Researcher: The target is a bacterial DUF433 domain-containing protein: MSDQQLLERITVDPKVMAGKPVIRGTRLTVEYILNLLAHGATVEYIIAEYDQLTREDVQACILFGCR

The starting antibody Fv, numbered sequentially along each chain, is: VH: QVQLQESGPGLVQPSQSLSITCTVSGFSLSEYTVHWVRQSPGKGLEWLGVILAIGYPEYNAAFISRLSISKDNSKSQVFFKMNSLQTNDTAIYFCVRADRKIRSFDYWGQGTLVTVSA VL: DVLMTQTPLSLPVSLGDQASISCRSSQTMSVRNGNIYLEWYLQKPGQSPKLLIYKVSNRASGVPDRFSGSGSGTDFTLKISRVEAADLGVYYCFQNMQMPVTFGGGTKLEIK

The predicted pose of the binder on its target:
């Protein structure tokens, strides 16, 4: 596990969500995931609600937001 | 005996706001997501938005500028407010529960007809 | 947005006939975990929609086995093997894969 490996899960493409950072292969923005966490969502809740996501995807969002 | 019931004004004038209350029973709003869907002759079924079990709302981008969804878990009520109504907003408005496991819309309210007319 | 196109718009049948309804999505319905949240609902006159099929092919509780769903990619089908009077109404397909949730335009199953 490295920060680089986690950050590779985040992509920026002008054609997807107006270029906002998203989790690779989805239209779920980093901003959206961080807002869920800030409003009391657990990682377990998020991956249950969005079953295409993994714990590492949520971790990648957190790391991206820290940088 | 899961139930959802919408209560709204019936008639709204153009440019006014619409408020609908969804009263639920047989389940906890702290555990289930509630969605809003409308049905009109011109556009069929349209998803408007959702309020998550944690209390965070998400909206269809087409409505985000004029739609607000909130809830009060202790009263078992979900609140829907849409501003700046026009005649093409005439529709039956439903509140709908999503199943936690399969995510399907398993229980629908009866719907409340909202007519926007001058 | 994922556009859902249903055909036919109207499907006249005789009781006891087989009925087949098609739903096509504007984007491939694939997810990283293999689940396809493609659903079918029946709305009878004066009633709210009721779930029939979830995840392409799974019957909801209480739905008779004469209802079956299939499909993959962009093409999905609902079949009713022996239409009964209780089956008449409007059938909708529905995707819950990505926001916004979108519905097909409906197929009215009616008596010839």
């Amino acid at each position: 596990m490295s920060d680089q490996q986690l950050l590779e899960r985040i992509t920026v493409d002008p054609k997807v969500m107006a270029g906002k950072p998203v989790i690779r292969g989805t239209r779920l923005t980093v901003e959206y995931i961080l807002n869920l966490l800030a409003h009391g969502a657990t990682v377990e809740y998020i991956i249950a609600e969005y079953d295409q996501l993994t714990r590492e995807d949520v971790q990648a969002c957190i790391l991206f937001g820290c940088r | 005996q899961v139930q959802l019931q919408e209560s709204g004004p019936g008639l709204v004038q153009p440019s006014q706001s619409l408020s609908i209350t969804c009263t639920v029973s047989g389940f906890s709003l702290s555990e289930y997501t509630v969605h809003w869907v409308r049905q009109s002759p011109g556009k069929g079924l349209e998803w408007l938005g959702v309020i998550l079990a944690i209390g965070y709302p998400e909206y269809n981008a087409a409505f985000i500028s004029r739609l607000s969804i909130s809830k009060d878990n202790s009263k078992s009520q979900v609140f829907f407010k849409m501003n700046s109504l026009q005649t093409n907003d005439t529709a039956i408005y439903f509140c709908v529960r999503a199943d936690r496991k399969i995510r399907s819309f398993d229980y629908w309210g009866q719907g409340t007809l909202v007519t926007v007319s001058a | 947005d994922v556009l859902m196109t249903q055909t036919p718009l109207s499907l006249p049948v005789s009781l006891g006939d087989q009925a087949s309804i098609s739903c096509r999505s504007s984007q491939t319905m694939s997810v990283r975990n293999g689940n396809i949240y493609l659903e079918w609902y029946l709305q009878k006159p004066g009633q709210s929609p009721k779930l029939l099929i979830y995840k392409v092919s799974n019957r909801a509780s209480g739905v008779p086995d004469r209802f079956s769903g299939s499909g993959s990619g962009t093409d999905f089908t609902l079949k009713i093997s022996r239409v009964e009077a209780a089956d008449l109404g409007v059938y909708y397909c529905f995707q819950n894969m990505q926001m916004p949730v979108t519905f097909g335009g409906g197929t009215k199953l009616e008596i010839k």

How does it sit?

Modeller: All structures and binding outcomes here are computed predictions, not experimental findings. Heavy-chain Ile54 rests against target Ala41 and Tyr45, and heavy-chain Tyr56 against target Asn35, Leu36 and His39. Light-chain Asn33, Asn35 and Tyr37 hydrogen-bond to target Asp51, while light-chain Arg32 and Gln98 reach target Asp57 and Arg27, respectively.

Researcher: What does changing light-chain arginine 32 to tyrosine do?

Modeller: It is predicted to impair binding. Although near the positive target Arg9, arginine makes a salt bridge to target Asp57 and a hydrogen bond to the backbone of target Gln52. Tyrosine cannot supply that bridge, which may matter, but the variant cannot be placed reliably.

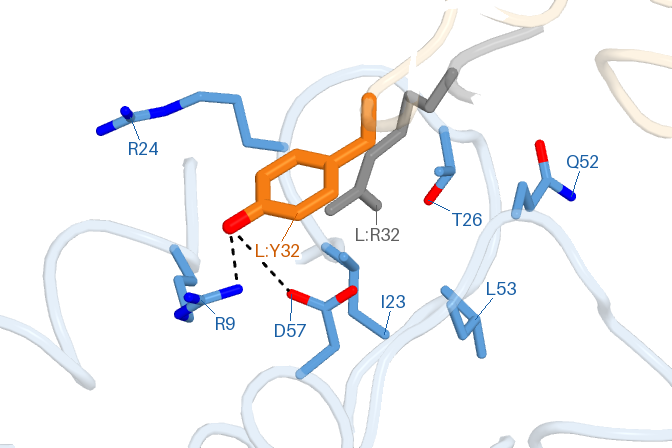
Light-chain arginine 32 to tyrosine, old side chain gray and new orange, with target residues including Arg9, Gln52 and Asp57 in blue. Each close-up shows one of several predicted models, with close polar atoms joined by dashes; the discussion ignores those that don't recur across predictions.

Researcher: And heavy-chain alanine 53 to tryptophan?

Modeller: This ranks lower than the start. Alanine only grazes target Tyr45. A large ring may not fit there, though the variant's placement is too uncertain to tell.

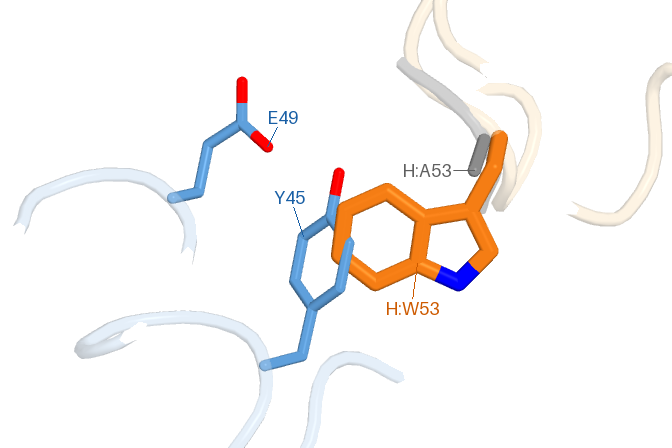
Heavy-chain alanine 53 to tryptophan, overlaid on the earlier pose beside target Tyr45 and Glu49.

Researcher: What about light-chain asparagine 35 to tyrosine?

Modeller: It is predicted to bind far better and becomes the working design. Asparagine hydrogen-bonds to target Asp51, whereas tyrosine lies against both Asp51 and Gln52, suggesting that this target loop suits a broad ring. Elsewhere, heavy-chain Arg103 gains contact with target Tyr50, and light-chain Met97 with target Arg27.

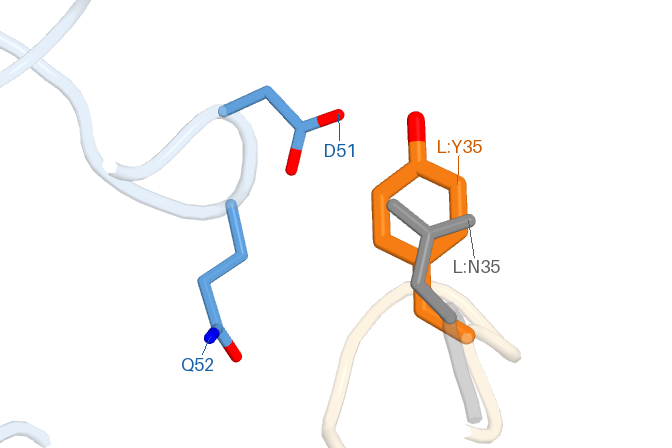
Light-chain asparagine 35 to tyrosine near target Asp51 and Gln52, with the old binder overlaid on the new pose.

Researcher: How does heavy-chain glutamate 58 to histidine compare?

Modeller: It scores above the working design and is kept. Both residues lean on target Tyr32, so the contacts do not explain the gain. A ring may simply suit that aromatic neighbour better than a carboxylate does.

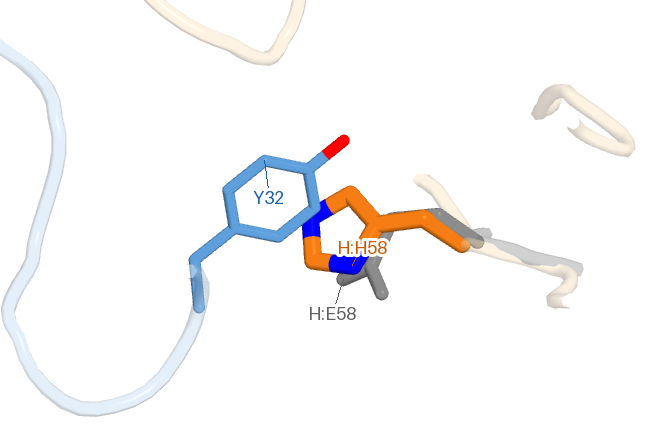
Heavy-chain glutamate 58 to histidine beside target Tyr32.

Researcher: And heavy-chain lysine 101 to glycine?

Modeller: The calculation favors it, so it carries forward. Lysine, in the third heavy-chain binding loop, scarcely reaches target Asp51. Glycine's backbone hydrogen-bonds to the backbones of target Ala48, Glu49 and Asp51, probably because its small size and flexibility allow a close approach. Light-chain Tyr37 also gains packing against target Gln52, while heavy-chain Tyr56 leaves target Asn35.

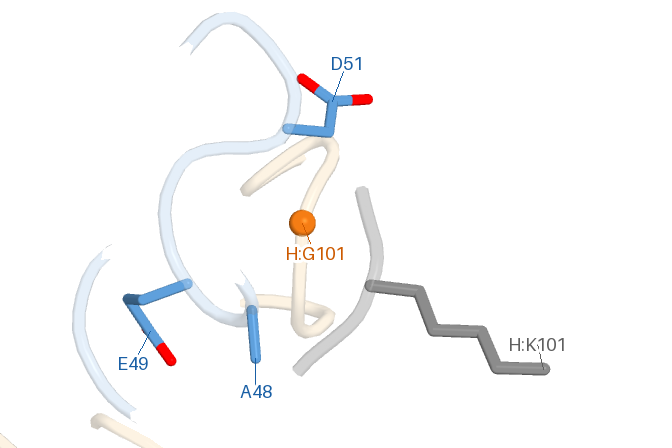
Heavy-chain lysine 101 to glycine with target Ala48, Glu49 and Asp51.

Researcher: What happens with light-chain serine 30 to glycine?

Modeller: It is predicted to bind far worse. Serine only brushes target Gly25 and Arg27, and the variant has no dependable modelled position, so contacts cannot explain the drop. Glycine might loosen the first light-chain binding loop.

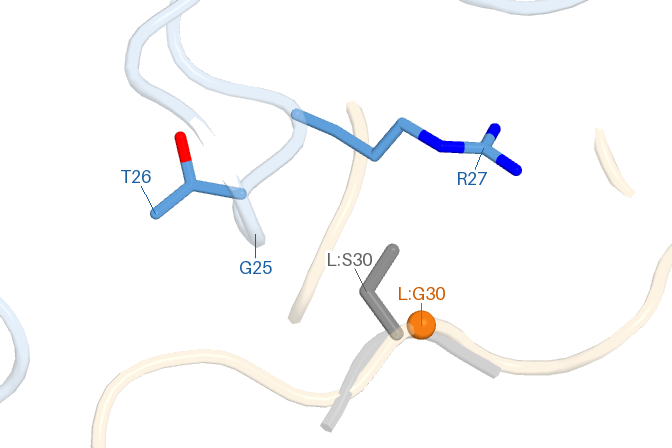
Light-chain serine 30 to glycine, overlaid on the earlier pose near target Gly25, Thr26 and Arg27.

Researcher: And heavy-chain threonine 33 to aspartate?

Modeller: This scores below the working design. Threonine lightly touches target Tyr45 and Glu49. Aspartate hydrogen-bonds to that tyrosine but brings negative charge near the glutamate, which loses its backbone bond to heavy-chain Gly101 while gaining one to heavy-chain Arg103. Repulsion plausibly outweighs the new bonds.

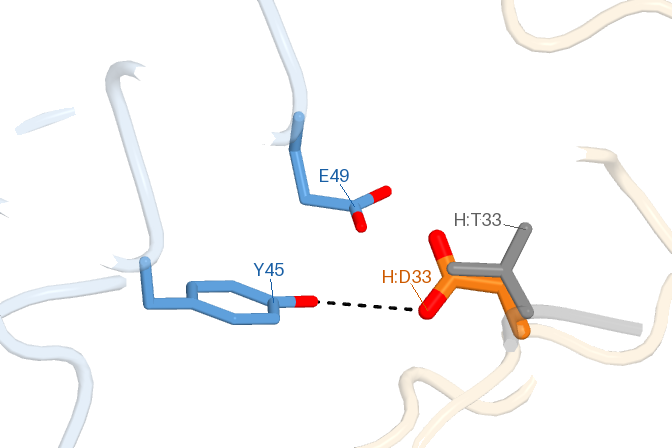
Heavy-chain threonine 33 to aspartate near target Tyr45 and Glu49.

Researcher: How about heavy-chain isoleucine 54 to threonine?

Modeller: It ranks about the same, so isoleucine stays. Either residue sits against target Ala41 and Tyr45, suggesting that a smaller branched side chain suffices. A new hydrogen bond from the heavy-chain Ala53 backbone to target Tyr45 brings no evident net gain.

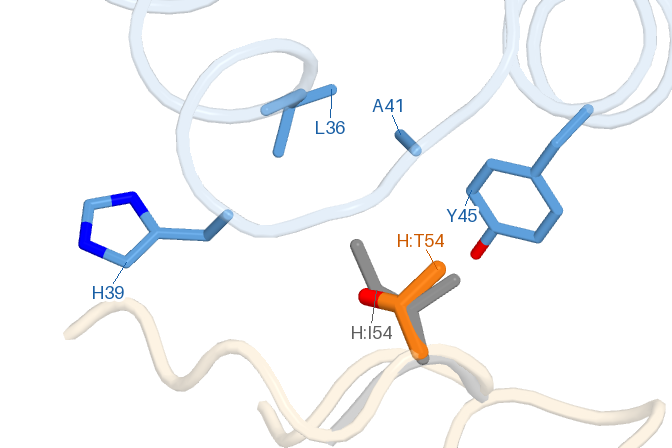
Heavy-chain isoleucine 54 to threonine among target Leu36, His39, Ala41 and Tyr45.

Researcher: And heavy-chain alanine 53 to valine?

Modeller: The calculation disfavors it. Valine meets target Tyr45 more fully, but its neighbours trade contacts. Heavy-chain Ile54 exchanges target Tyr45 for His39, and heavy-chain Tyr56 exchanges target Leu36 for Asn35. The added bulk seems to disturb their fit.

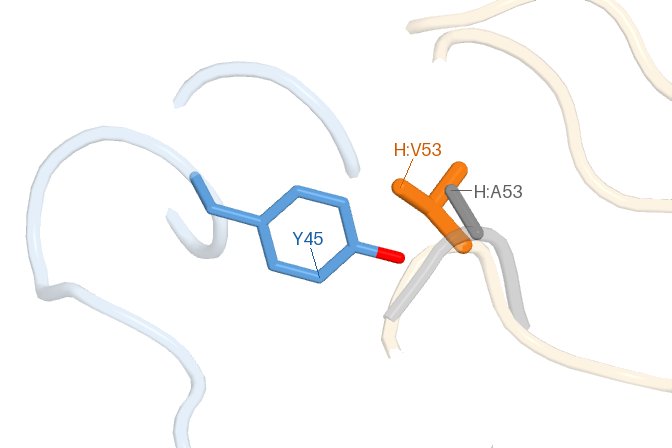
Heavy-chain alanine 53 to valine beside target Tyr45.

Researcher: What about heavy-chain threonine 33 to serine together with light-chain valine 31 to leucine?

Modeller: The pair is predicted to improve binding, and both join the working design. Serine still skims target Glu49 but no longer Tyr45. Leucine settles against target Gly25 and Thr26, where valine hardly reaches Gly25. Heavy-chain Arg103 and light-chain Tyr35 gain hydrogen bonds to the target backbone at Glu49 and Asp51, respectively. Neither replacement can be credited alone.

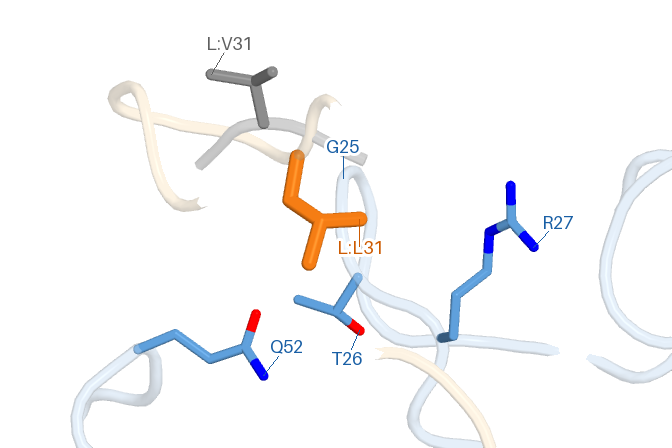
Light-chain valine 31 to leucine with target Gly25, Thr26, Arg27 and Gln52.

Researcher: And light-chain leucine 31 to aspartate?

Modeller: It ranks lower. Aspartate gives up leucine's packing for faint contact with target Gly25 and Gln52. Despite gains elsewhere, light-chain Arg32 loses target Thr26, and light-chain Tyr35 loses target Asp51. Leucine's nonpolar bulk may help seat this whole loop.

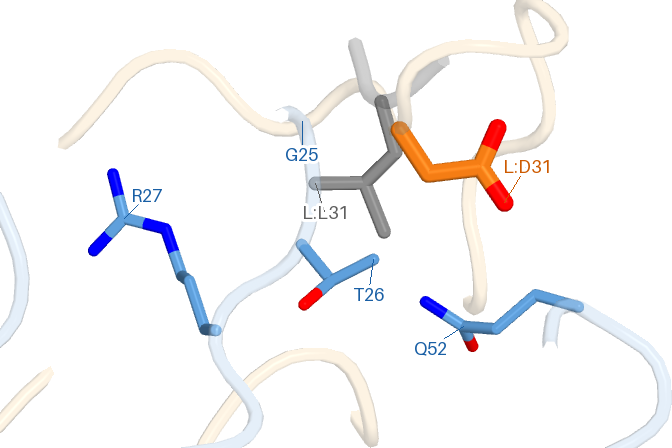
Light-chain leucine 31 to aspartate near target Gly25, Thr26, Arg27 and Gln52.

Researcher: What does heavy-chain isoleucine 102 to threonine do?

Modeller: Predicted binding is essentially unchanged, and isoleucine is retained. Isoleucine just reaches target Asp51, and threonine only grazes target Glu49 and Asp51. Some contacts shift elsewhere, but this side chain appears peripheral.

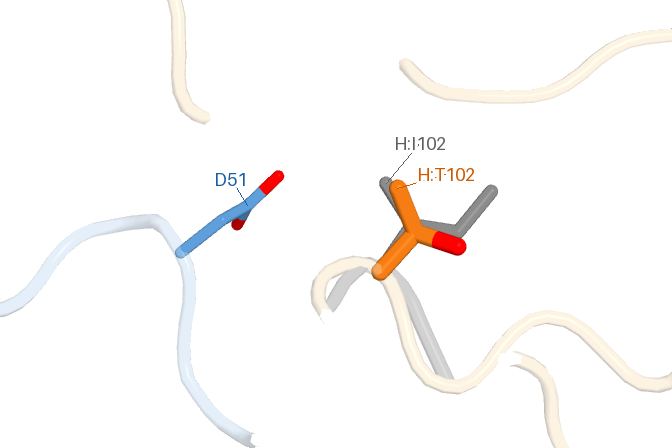
Heavy-chain isoleucine 102 to threonine beside target Asp51.

Researcher: And heavy-chain alanine 53 to lysine?

Modeller: That variant is predicted to bind worse. Lysine adds packing against target Tyr45, but heavy-chain Arg100 loses its salt bridge to target Glu49, and heavy-chain Gly101 its backbone bonds to target Ala48 and Glu49. Taken with tryptophan and valine, this suggests there is little spare room here.

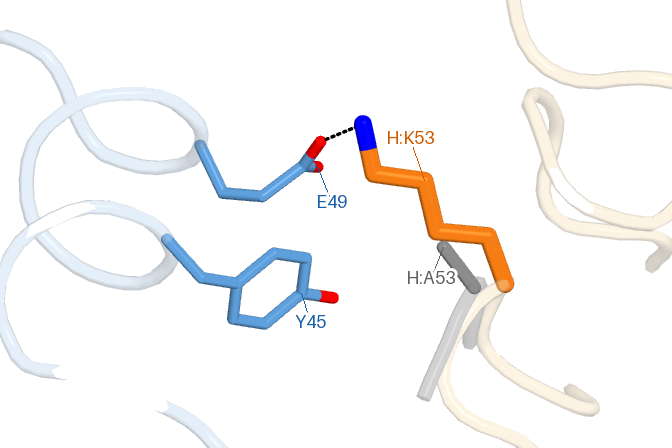
Heavy-chain alanine 53 to lysine near target Tyr45 and Glu49.

Researcher: How does light-chain leucine 31 to threonine fare?

Modeller: It scores below the working design. Threonine keeps only a glancing contact with target Gly25. Light-chain Arg32 loses target Thr26, light-chain Tyr35 its bond to the target Asp51 backbone, and heavy-chain Arg100 its bridge to target Glu49. Threonine is neutral, so lost packing is a likelier shared cause with aspartate than charge.

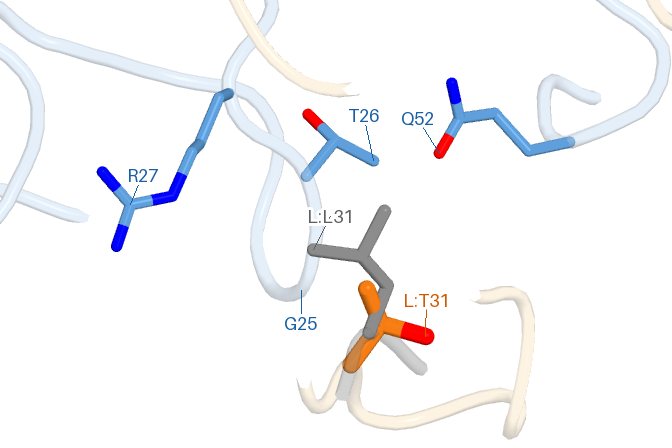
Light-chain leucine 31 to threonine with target Gly25, Thr26, Arg27 and Gln52.

Researcher: What about light-chain arginine 32 to lysine with light-chain tyrosine 37 to aspartate?

Modeller: Together they are predicted to impair binding. Lysine loses arginine's contacts with target Gly25, Thr26, Gln52 and Asp57, and lies near the positive target Arg24. Aspartate finds no stable partner, whereas tyrosine hydrogen-bonds to target Asp51 and rests against it and Gln52. Either replacement, or both, could be responsible.

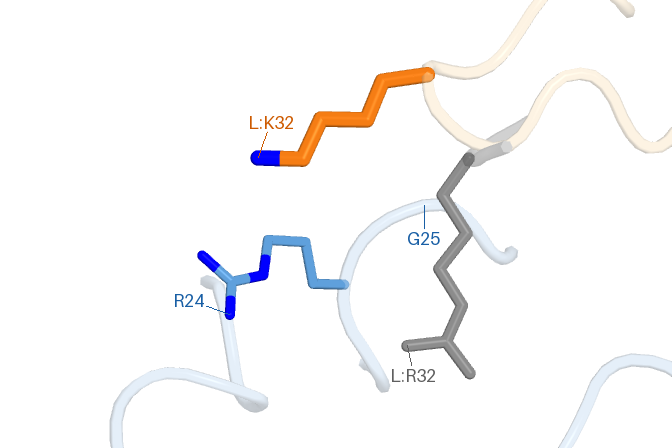
Light-chain arginine 32 to lysine near target Arg24 and Gly25, with the old binder overlaid on the new pose.

Researcher: Which design ranks highest overall?

Modeller: The one carrying heavy-chain Ser33, His58 and Gly101 with light-chain Leu31 and Tyr35. It is predicted to bind far better than the start, with a confidently modelled interface. Its sequence is: VH: QVQLQESGPGLVQPSQSLSITCTVSGFSLSEYSVHWVRQSPGKGLEWLGVILAIGYPHYNAAFISRLSISKDNSKSQVFFKMNSLQTNDTAIYFCVRADRGIRSFDYWGQGTLVTVSA VL: DVLMTQTPLSLPVSLGDQASISCRSSQTMSLRNGYIYLEWYLQKPGQSPKLLIYKVSNRASGVPDRFSGSGSGTDFTLKISRVEAADLGVYYCFQNMQMPVTFGGGTKLEIK

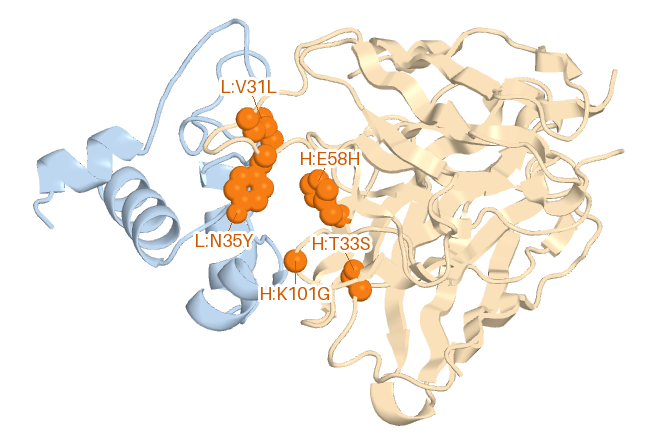
The final complex, target pale blue and binder pale orange, with side chains that differ from the start as orange spheres.

Researcher: What does this target want from a binder?

Modeller: On the light chain, the predictions favor tyrosine at 35 against target Asp51 and Gln52, and nonpolar leucine at 31 against target Gly25 and Thr26. They also favor keeping light-chain Arg32, which bridges to target Asp57, and probably light-chain Tyr37, though its contribution is not isolated.

On the heavy chain, they favor glycine at 101 for backbone pairing, histidine at 58 against target Tyr32, and small alanine at 53. Heavy-chain Tyr56 adds aromatic packing and heavy-chain Arg100 pairs with target Glu49, while heavy-chain positions 54 and 102 accept isoleucine or threonine.

They disfavor bulk at heavy-chain 53, negative charge at heavy-chain 33, short polar residues at light-chain 31, and especially glycine at light-chain 30.